# Tuning a nanobody against a CHRD domain-containing protein

The target, a CHRD domain-containing protein from Pseudomonadota: MNTAMLQRVTKGCAALALGLASMSASADVFTYTATLSGAIEEPPNASPGTGTVRVDFDTDNHLLTINTTFSGLLGPTTAAHIHCCTAVPETGTAGVATELPTFTGFPIGVTSGTYSHTFDTTLAATWNPSFVTSFGGGTIAGAEAAFLAGLDAGTAYLNLHTEFAPGGEIRGFLQPVPEPATFALLALGAPVVLLAARRRRGKQ

The starting nanobody: QVQLQESGGGLVQPGGSLRLSCAASGTTNFVYFQGWYRQAPGKERELVASIDEGGSPKYAESVEGRFTISRDNVKNTLYLQMNSLKPEDTAMYYCRDMYMDSWGQGTQVTVSS

The two are predicted to dock like this:
């Protein structure tokens, strides 16, 4: 990433941040995505299975929405979870953070499918009790905070368990997606800088 | 977190038997989904046997009929009975809780003539 581009963006955003800050203060929904594959499992496997996942965490309303598609699994599904939190981003293994024995309503016994569900993160049933204890300091609010931190750090992954690979056939580490307000700041800053540069060149 | 400790490895002649144990301790019961993996020198870790929540075992082709996985939910202990051992079974053996994603430190099994 070019340092000169970062400096231009930060200078251009100062005047606009006040207006955008008031608009974004009402939207605390954090979005994360991943691509699922066997190559990044532990141990790695040669499954041709693939999938995509989108996670939206609305921390103001305590809602965790999971959207997943998957296909090409070698074994029928037995469970799906988000695991958190690995010691190192994007590698290693961690225990299940979310509902046991599997996500409510996740398709079981299939090699392809789709899933969409919204969890209430204030409920104990949404979380693995061991995650609440080990990462959450023994409270649901602590579990919510630890899970958000794990998502932001790239230490949480969605894992599909199958009869072919009971420890996981395909998985993906969830990565943050920038908020729309961040993209709007970048788009607005670039035209202002270009207009200022044209005026300076015109005077010479 | 669940802590896992393997024991029961050692040196044995071909055709011999060993019984591995994996004792679980920690904040969560060792009852959901467990397995034994092994790693031979220069090879990747492979699943050898697993046992699900209902106690249904599954085995890798290379060990089926020779190895038996079992679980004692009262003692929180996972077992692997290994019979008719071959030099190819020489490896470090690890127990794993699939849902807590905890691993033991391993116990060495060496099968040599």
């Amino acid at each position: 990433m070019n340092t000169a581009m970062l400096q231009r963006v930060t200078k251009g955003c100062a005047a606009l941040a006040l207006g955008l800050a008031s608009m974004s203060a009402s939207a605390d929904v954090f979005t994360y995505t991943a691509t699922l594959s066997g190559a990044i499992e532990e141990p790695p496997n040669a499954s041709p299975g693939t999938g995509t996942v989108r996670v939206d965490f609305d921390t103001d309303n305590h809602l965790l929405t999971i959207n997943t598609t998957f296909s090409g699994l070698l074994g029928p599904t037995t469970a799906a979870h988000i695991h958190c939190c690995t010691a190192v981003p994007e590698t290693g293994t961690a225990g299940v953070a979310t509902e046991l024995p599997t996500f409510t309503g996740f398709p079981i016994g299939v090699t392809s499918g789709t899933y969409s569900h919204t969890f209430d993160t204030t409920l104990a049933a949404t979380w693995n009790p061991s995650f609440v204890t080990s990462f959450g300091g023994g409270t649901i609010a602590g579990a919510e905070a630890a899970f958000l931190a794990g998502l932001d750090a790239g230490t949480a992954y969605l894992n599909l368990h199958t009869e072919f690979a009971p420890g996981g056939e395909i998985r993906g580490f969830l990565q943050p997606v920038p908020e729309p307000a961040t993209f709007a700041l970048l788009a607005l800053g670039a035209p202002v800088v270009l207009l200022a540069a044209r005026r300076r060149r015109g005077k010479q | 977190q669940v802590q896992l400790q393997e024991s029961g490895g050692g040196l044995v002649q071909p055709g011999g038997s060993l019984r591995l144990s994996c004792a679980a301790s920690g904040t969560t019961n060792f009852v959901y989904f467990q397995g034994w993996y092994r790693q031979a020198p220069g090879k990747e870790r492979e699943l050898v046997a697993s046992i699900d929540e209902g106690g249904s075992p599954k085995y890798a082709e290379s060990v089926e009929g020779r190895f038996t996985i079992s679980r004692d939910n009262v003692k929180n202990t996972l077992y692997l009975q290994m019979n008719s051992l071959k030099p190819e079974d020489t490896a470090m053996y690890y127990c794993r809780d699939m849902y807590m994603d905890s691993w033991g430190q391993g116990t060495q099994v060496t099968v040599s003539s």

Numbering runs sequentially along each chain and follows no antibody scheme. The site on the target combines strand residues, including Thr78, His81 and His161, with loops carrying Thr93 to Val96, Leu100, Pro101, Glu163 and Pro166. Ser130 sits on a nearby helix.

At the start, the binder's third binding loop, CDR3, makes backbone hydrogen bonds to target Gly95 and Val96, while CDR1, CDR2 and the framework add further contacts. All structures and binding changes here are computed, with nothing measured in the lab. Each trial is made on, and compared with, the best design so far, called the working design.

## 1. N29P

Problem: What happens to affinity when N29P is introduced into CDR1?

Solution: Predicted affinity holds steady. Neither asparagine nor proline makes a lasting target contact here, which may explain the tolerance. Binder Asp101 gains a hydrogen bond to target Thr93, but the substitution is not kept.

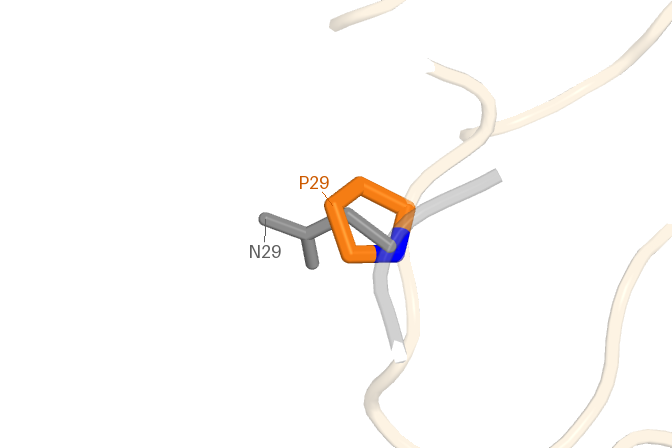
N29P, with the old side chain gray and the new one orange; target residues, blue in other close-ups, are too distant to draw. Throughout, dashed lines are the polar contacts of just the one model drawn; the text counts only contacts that most of the models share.

## 2. F33A

Problem: After F33A in CDR1, does binding go down?

Solution: No, predicted binding goes up, and F33A joins the working design. Binder Phe33 rests against target Pro166, whereas alanine has no stable contact. Elsewhere, binder Asp101 gains a hydrogen bond to target Thr93. That bond also appears with N29P, to no benefit, so the contacts do not explain the gain.

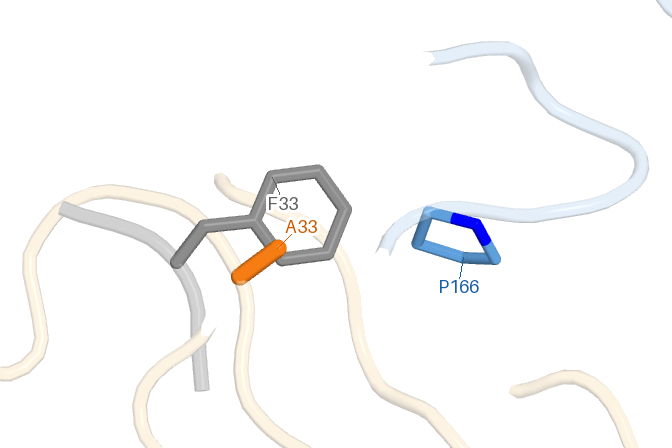
F33A beside target Pro166.

## 3. D101E

Problem: Does D101E in CDR3 make the association less stable?

Solution: No, the modelled association becomes far more stable, and D101E is kept. Like aspartate, glutamate hydrogen-bonds to target Thr93 and lies against Thr93 and Ala94. It gives up a bond to the Ala94 backbone but reaches target Gly95, while binder Met100 picks up target Asn128. The charge is unchanged, so the extra methylene probably fits the acid better along this loop.

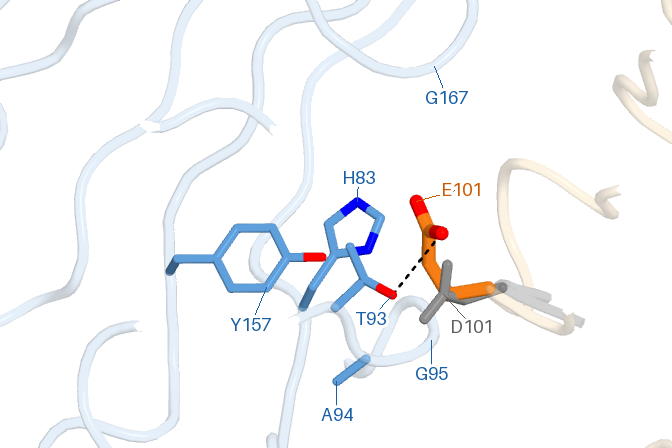
D101E with target His83, Thr93, Ala94, Gly95 and Tyr157.

## 4. Y99D

Problem: How does affinity respond to Y99D in CDR3?

Solution: Predicted affinity falls sharply, so Tyr99 stays. Its ring nestles among target His81, Val96, Leu100 and His161. Aspartate preserves the backbone hydrogen bond to Val96 but loses all that packing, and binder Met100 shifts from target Asn128 to Ser130. A short, charged side chain seems a poor replacement for a ring on this partly nonpolar surface.

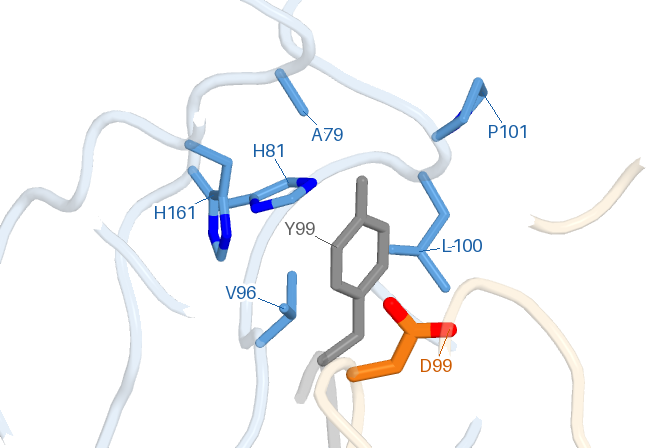
Y99D among target His81, Val96, Leu100 and His161.

## 5. E101R

Problem: Does binding weaken after E101R in CDR3?

Solution: Yes, predicted binding weakens greatly, and Glu101 is retained. Glutamate sits along target Thr93 to Gly95, but the arginine variant cannot be placed reliably, so its contacts are unknown. Since both acids are accommodated here, the reversed charge or added bulk is the likely cause.

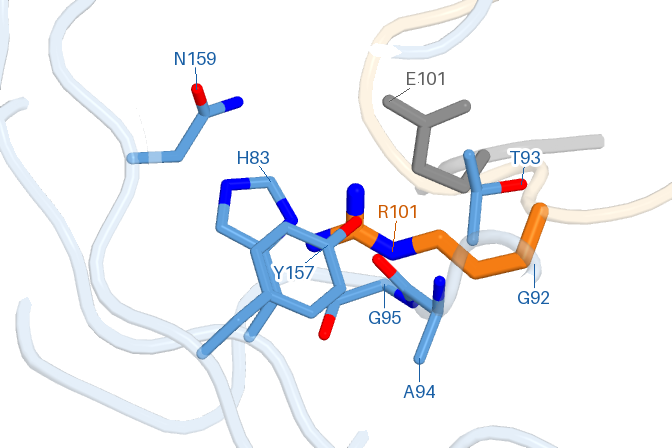
E101R laid onto the earlier design's pose, near target His83, Thr93, Ala94, Gly95 and Tyr157.

## 6. S50A

Problem: Does S50A in CDR2 destabilize the complex?

Solution: Yes, the complex is predicted to be less stable, so Ser50 remains. Serine only grazes target Pro166, while alanine settles against it. That closer contact does not explain the loss, and it shows that more packing need not mean a better design.

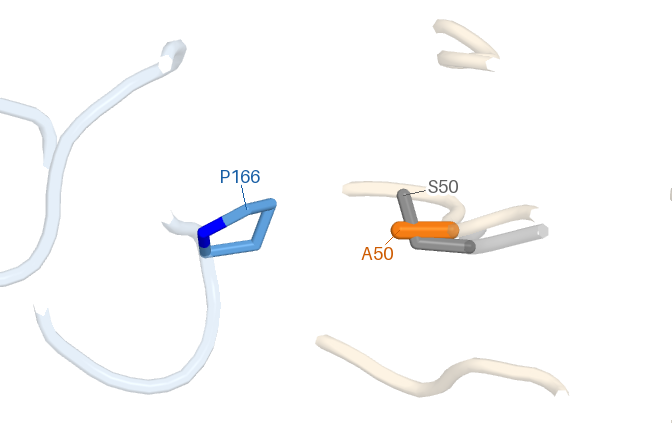
S50A next to target Pro166.

## 7. Y99W

Problem: What does Y99W in CDR3 do to affinity?

Solution: Computed affinity drops steeply, and the working design keeps Tyr99. Tryptophan retains target His81, Leu100 and His161, adds Ala79 and Pro101, and hydrogen-bonds to His161. It loses packing against target Val96, although the backbone bond survives. Together with Y99D, this suggests that the site suits tyrosine's particular size and shape.

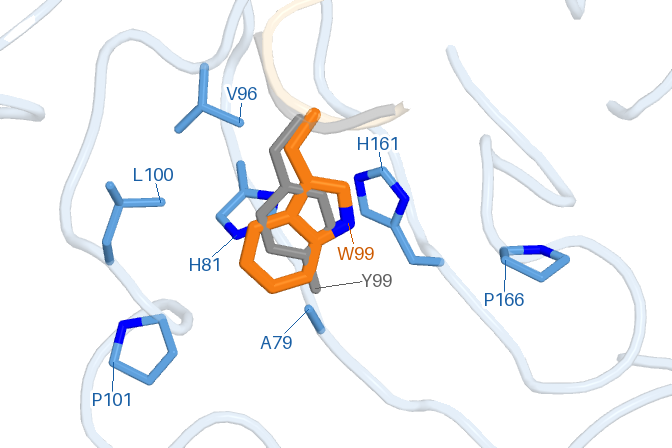
Y99W among target Ala79, His81, Val96, Leu100, Pro101 and His161.

## 8. R96I

Problem: With R96I at the base of CDR3, does binding go down?

Solution: Yes, predicted binding goes down a long way, so the substitution is dropped. Binder Arg96 hydrogen-bonds to the backbone of target Glu42, which an isoleucine side chain cannot do. Arginine's long polar reach may matter, but the variant yields no trustworthy binding arrangement to inspect.

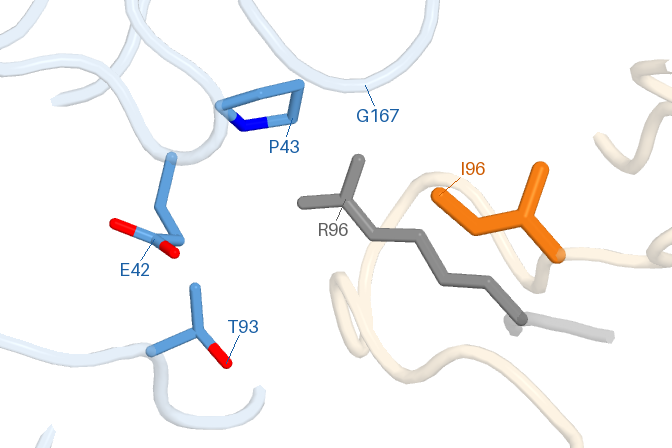
R96I with target Glu42, Pro43, Thr93 and Gly167.

## 9. E53W

Problem: Is the association less stable with E53W in CDR2?

Solution: No, it is predicted to be more stable, and E53W is carried forward. Glutamate only brushes target Pro101. Tryptophan lies against that proline and hydrogen-bonds to the backbone of target Thr78, while binder Ser50 closes in on target Pro166. The indole plausibly helps by offering both a broad nonpolar face and a hydrogen bond donor.

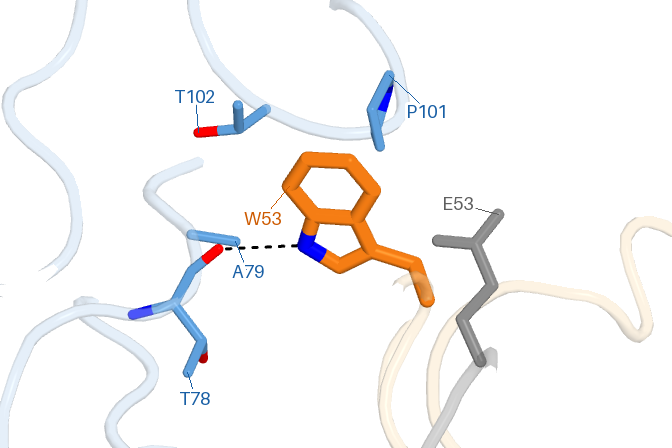
E53W near target Thr78, Ala79, Pro101 and Thr102.

## 10. M100Q

Problem: What happens to affinity when CDR3 takes M100Q?

Solution: Predicted affinity falls, so Met100 stays. Methionine touches target Leu100 and Asn128, and glutamine trades both for a hydrogen bond to target Ser130. Binder Gln1 also gains a bond to target Ser134, and binder Tyr99 gains a bond and packing at target Pro101. These additions apparently fail to make up for the flexible, nonpolar methionine.

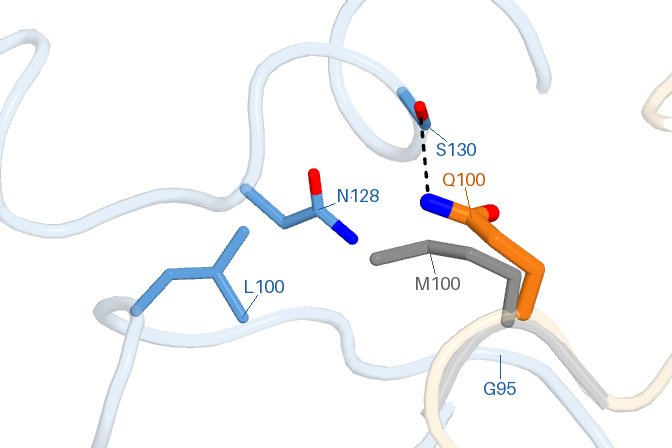
M100Q with target Gly95, Leu100, Asn128 and Ser130.

## 11. Y32H

Problem: Does binding decline after Y32H in CDR1?

Solution: Yes, modelled binding declines, and Tyr32 is retained. Tyrosine covers target Leu100 and Pro101, whereas histidine scarcely reaches Leu100. Binder Asn29 also loses a hydrogen bond to target Asn128, though binder Met100 gains contact with target Ser130. The smaller, more polar ring probably covers the nonpolar patch less well.

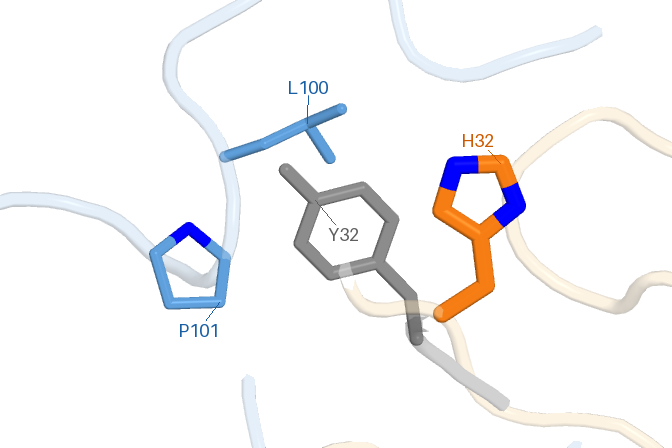
Y32H beside target Leu100 and Pro101.

## 12. G55D + S56K + M98F

Problem: Does G55D + S56K + M98F make the complex less stable?

Solution: No, its predicted stability rises, and all three enter the working design. In CDR2, position 55 has no lasting target contact before or after, while Lys56 forms a salt bridge to target Glu163 that serine lacked. In CDR3, Phe98 takes over methionine's contacts with target Pro166 and Gly167. Binder Asn29 loses its bond to target Asn128. The charge pair or the aromatic ring could be helping, but no variant separates the three substitutions.

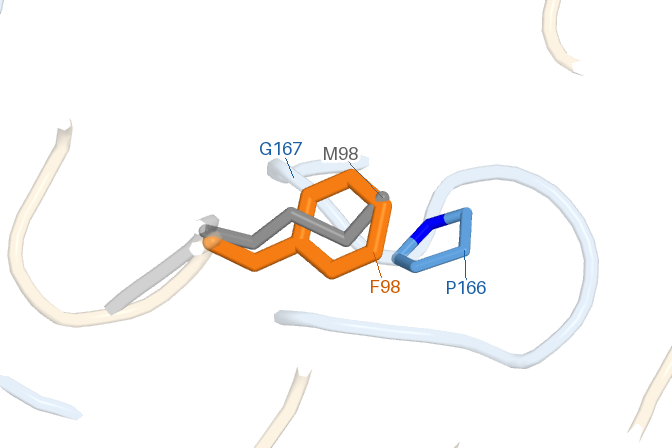
M98F against target Pro166 and Gly167.

## 13. D52N

Problem: How does affinity change with D52N in CDR2?

Solution: Predicted affinity falls sharply, so Asp52 stays. Both side chains only skim target Thr78. Binder Met100 loses target Leu100, while binder Asn29 gains it and binder Lys56 adds packing against target Glu163. These shifts do not explain so large a loss. The acid might help organize CDR2, but that is conjecture.

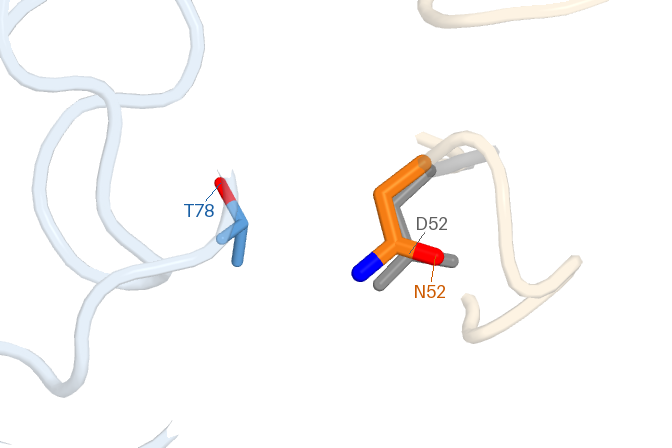
D52N near target Thr78.

## 14. N29P + K58N + M100Q

Problem: After N29P + K58N + M100Q, does binding go down?

Solution: Yes, computed binding goes down, and none is kept. Binder position 29 still has no stable contact, and Asn58 in CDR2 hardly reaches target Glu163, which lysine lay against. Gln100 again swaps target Leu100 and Asn128 for a bond to Ser130, while binder Tyr99 gains target Pro101 and loses Ala79. M100Q is a suspect because it hurts alone, but the share of K58N is unknown.

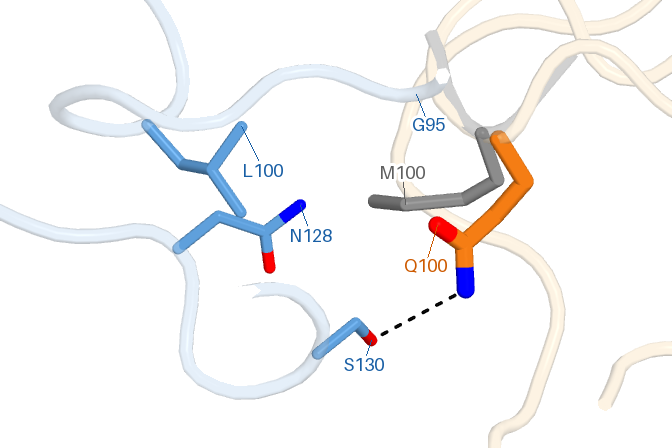
M100Q amid target Gly95, Leu100, Asn128 and Ser130.

## 15. V31L

Problem: Does V31L in CDR1 loosen the association?

Solution: No, predicted stability is about the same, and the working design is unchanged. Neither side chain engages the target consistently, which probably leaves the extra carbon little to do. Elsewhere, binder Thr27 gains a hydrogen bond to target Ser130, and binder Met100 loses target Leu100.

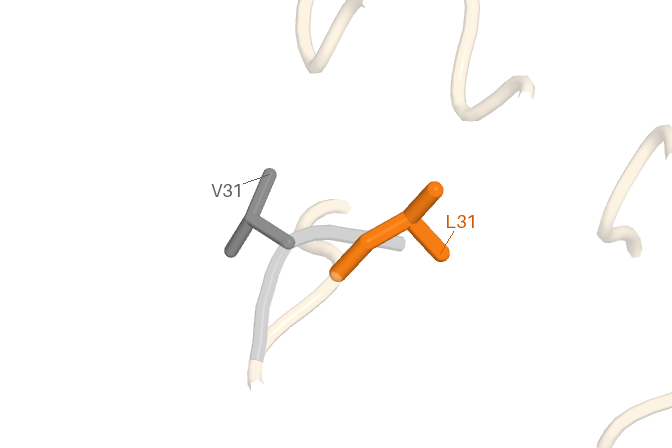
V31L, with no target residue close enough to draw.

## 16. Y32D + S50Q + R96E

Problem: What does Y32D + S50Q + R96E do to affinity?

Solution: Expected affinity drops steeply, and the set is discarded. Beforehand, binder Tyr32 meets target Leu100 and Pro101, binder Ser50 meets Pro166, and binder Arg96 lightly touches Glu42 and Gly167. Afterward, the complex is too uncertain to read. Other substitutions at all three positions hurt individually, so none can take sole blame.

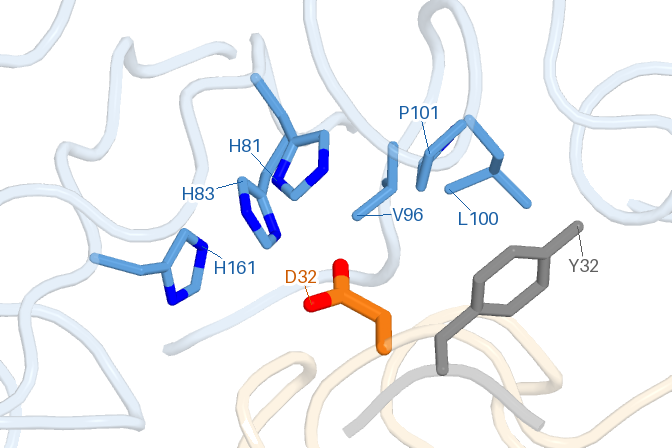
Y32D with target His81, Val96, Leu100, Pro101 and His161.

## 17. R96P

Problem: Is binding weaker after R96P in CDR3?

Solution: Yes, predicted binding is far weaker, so Arg96 remains. Arginine now only brushes target Glu42 and Gly167, yet proline leaves no dependable placement for the binder. Such light contacts cannot account for the loss, so arginine may also support the shape of CDR3.

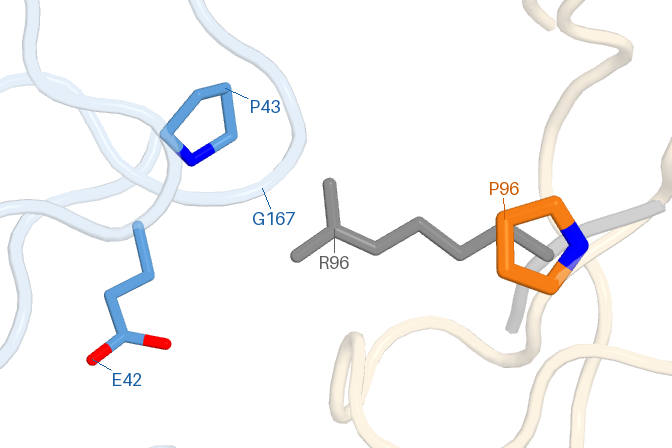
R96P laid onto the earlier design's pose, near target Glu42, Pro43 and Gly167.

## What this target wants from a binder

The best design overall carries F33A + E53W + G55D + S56K + M98F + D101E. It is predicted to bind far better than the starting nanobody, with a confidently modelled interface.

Its sequence: QVQLQESGGGLVQPGGSLRLSCAASGTTNFVYAQGWYRQAPGKERELVASIDWGDKPKYAESVEGRFTISRDNVKNTLYLQMNSLKPEDTAMYYCRDFYMESWGQGTQVTVSS

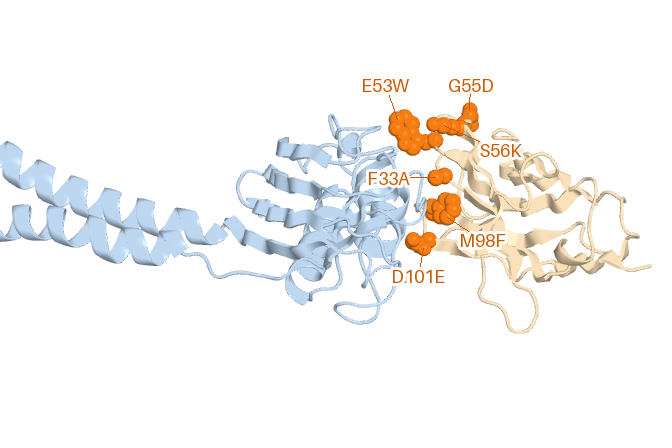
The final complex, with the target pale blue, the binder pale orange and side chains that differ from the start as orange spheres.

The predictions favor an interface built around CDR3. Binder position 99 needs tyrosine among target His81, Val96, Leu100 and His161. Position 100 prefers methionine to glutamine, and position 101 does best with glutamate along target Thr93 to Gly95.

Around that core, they favor large aromatics on the target's Leu100 and Pro101 patch, supplied by binder Tyr32 and Trp53, and a small alanine at binder position 33. Binder Lys56 and Lys58 face target Glu163, and binder Phe98 covers target Pro166, though their individual contributions are untested.

The predictions argue against replacing binder Arg96, Asp52 or Ser50, however modest their contacts look. They also disfavor arginine at binder position 101, a small acid or a larger ring at 99, and giving up nonpolar packing for more polar side chains at 32 or 100.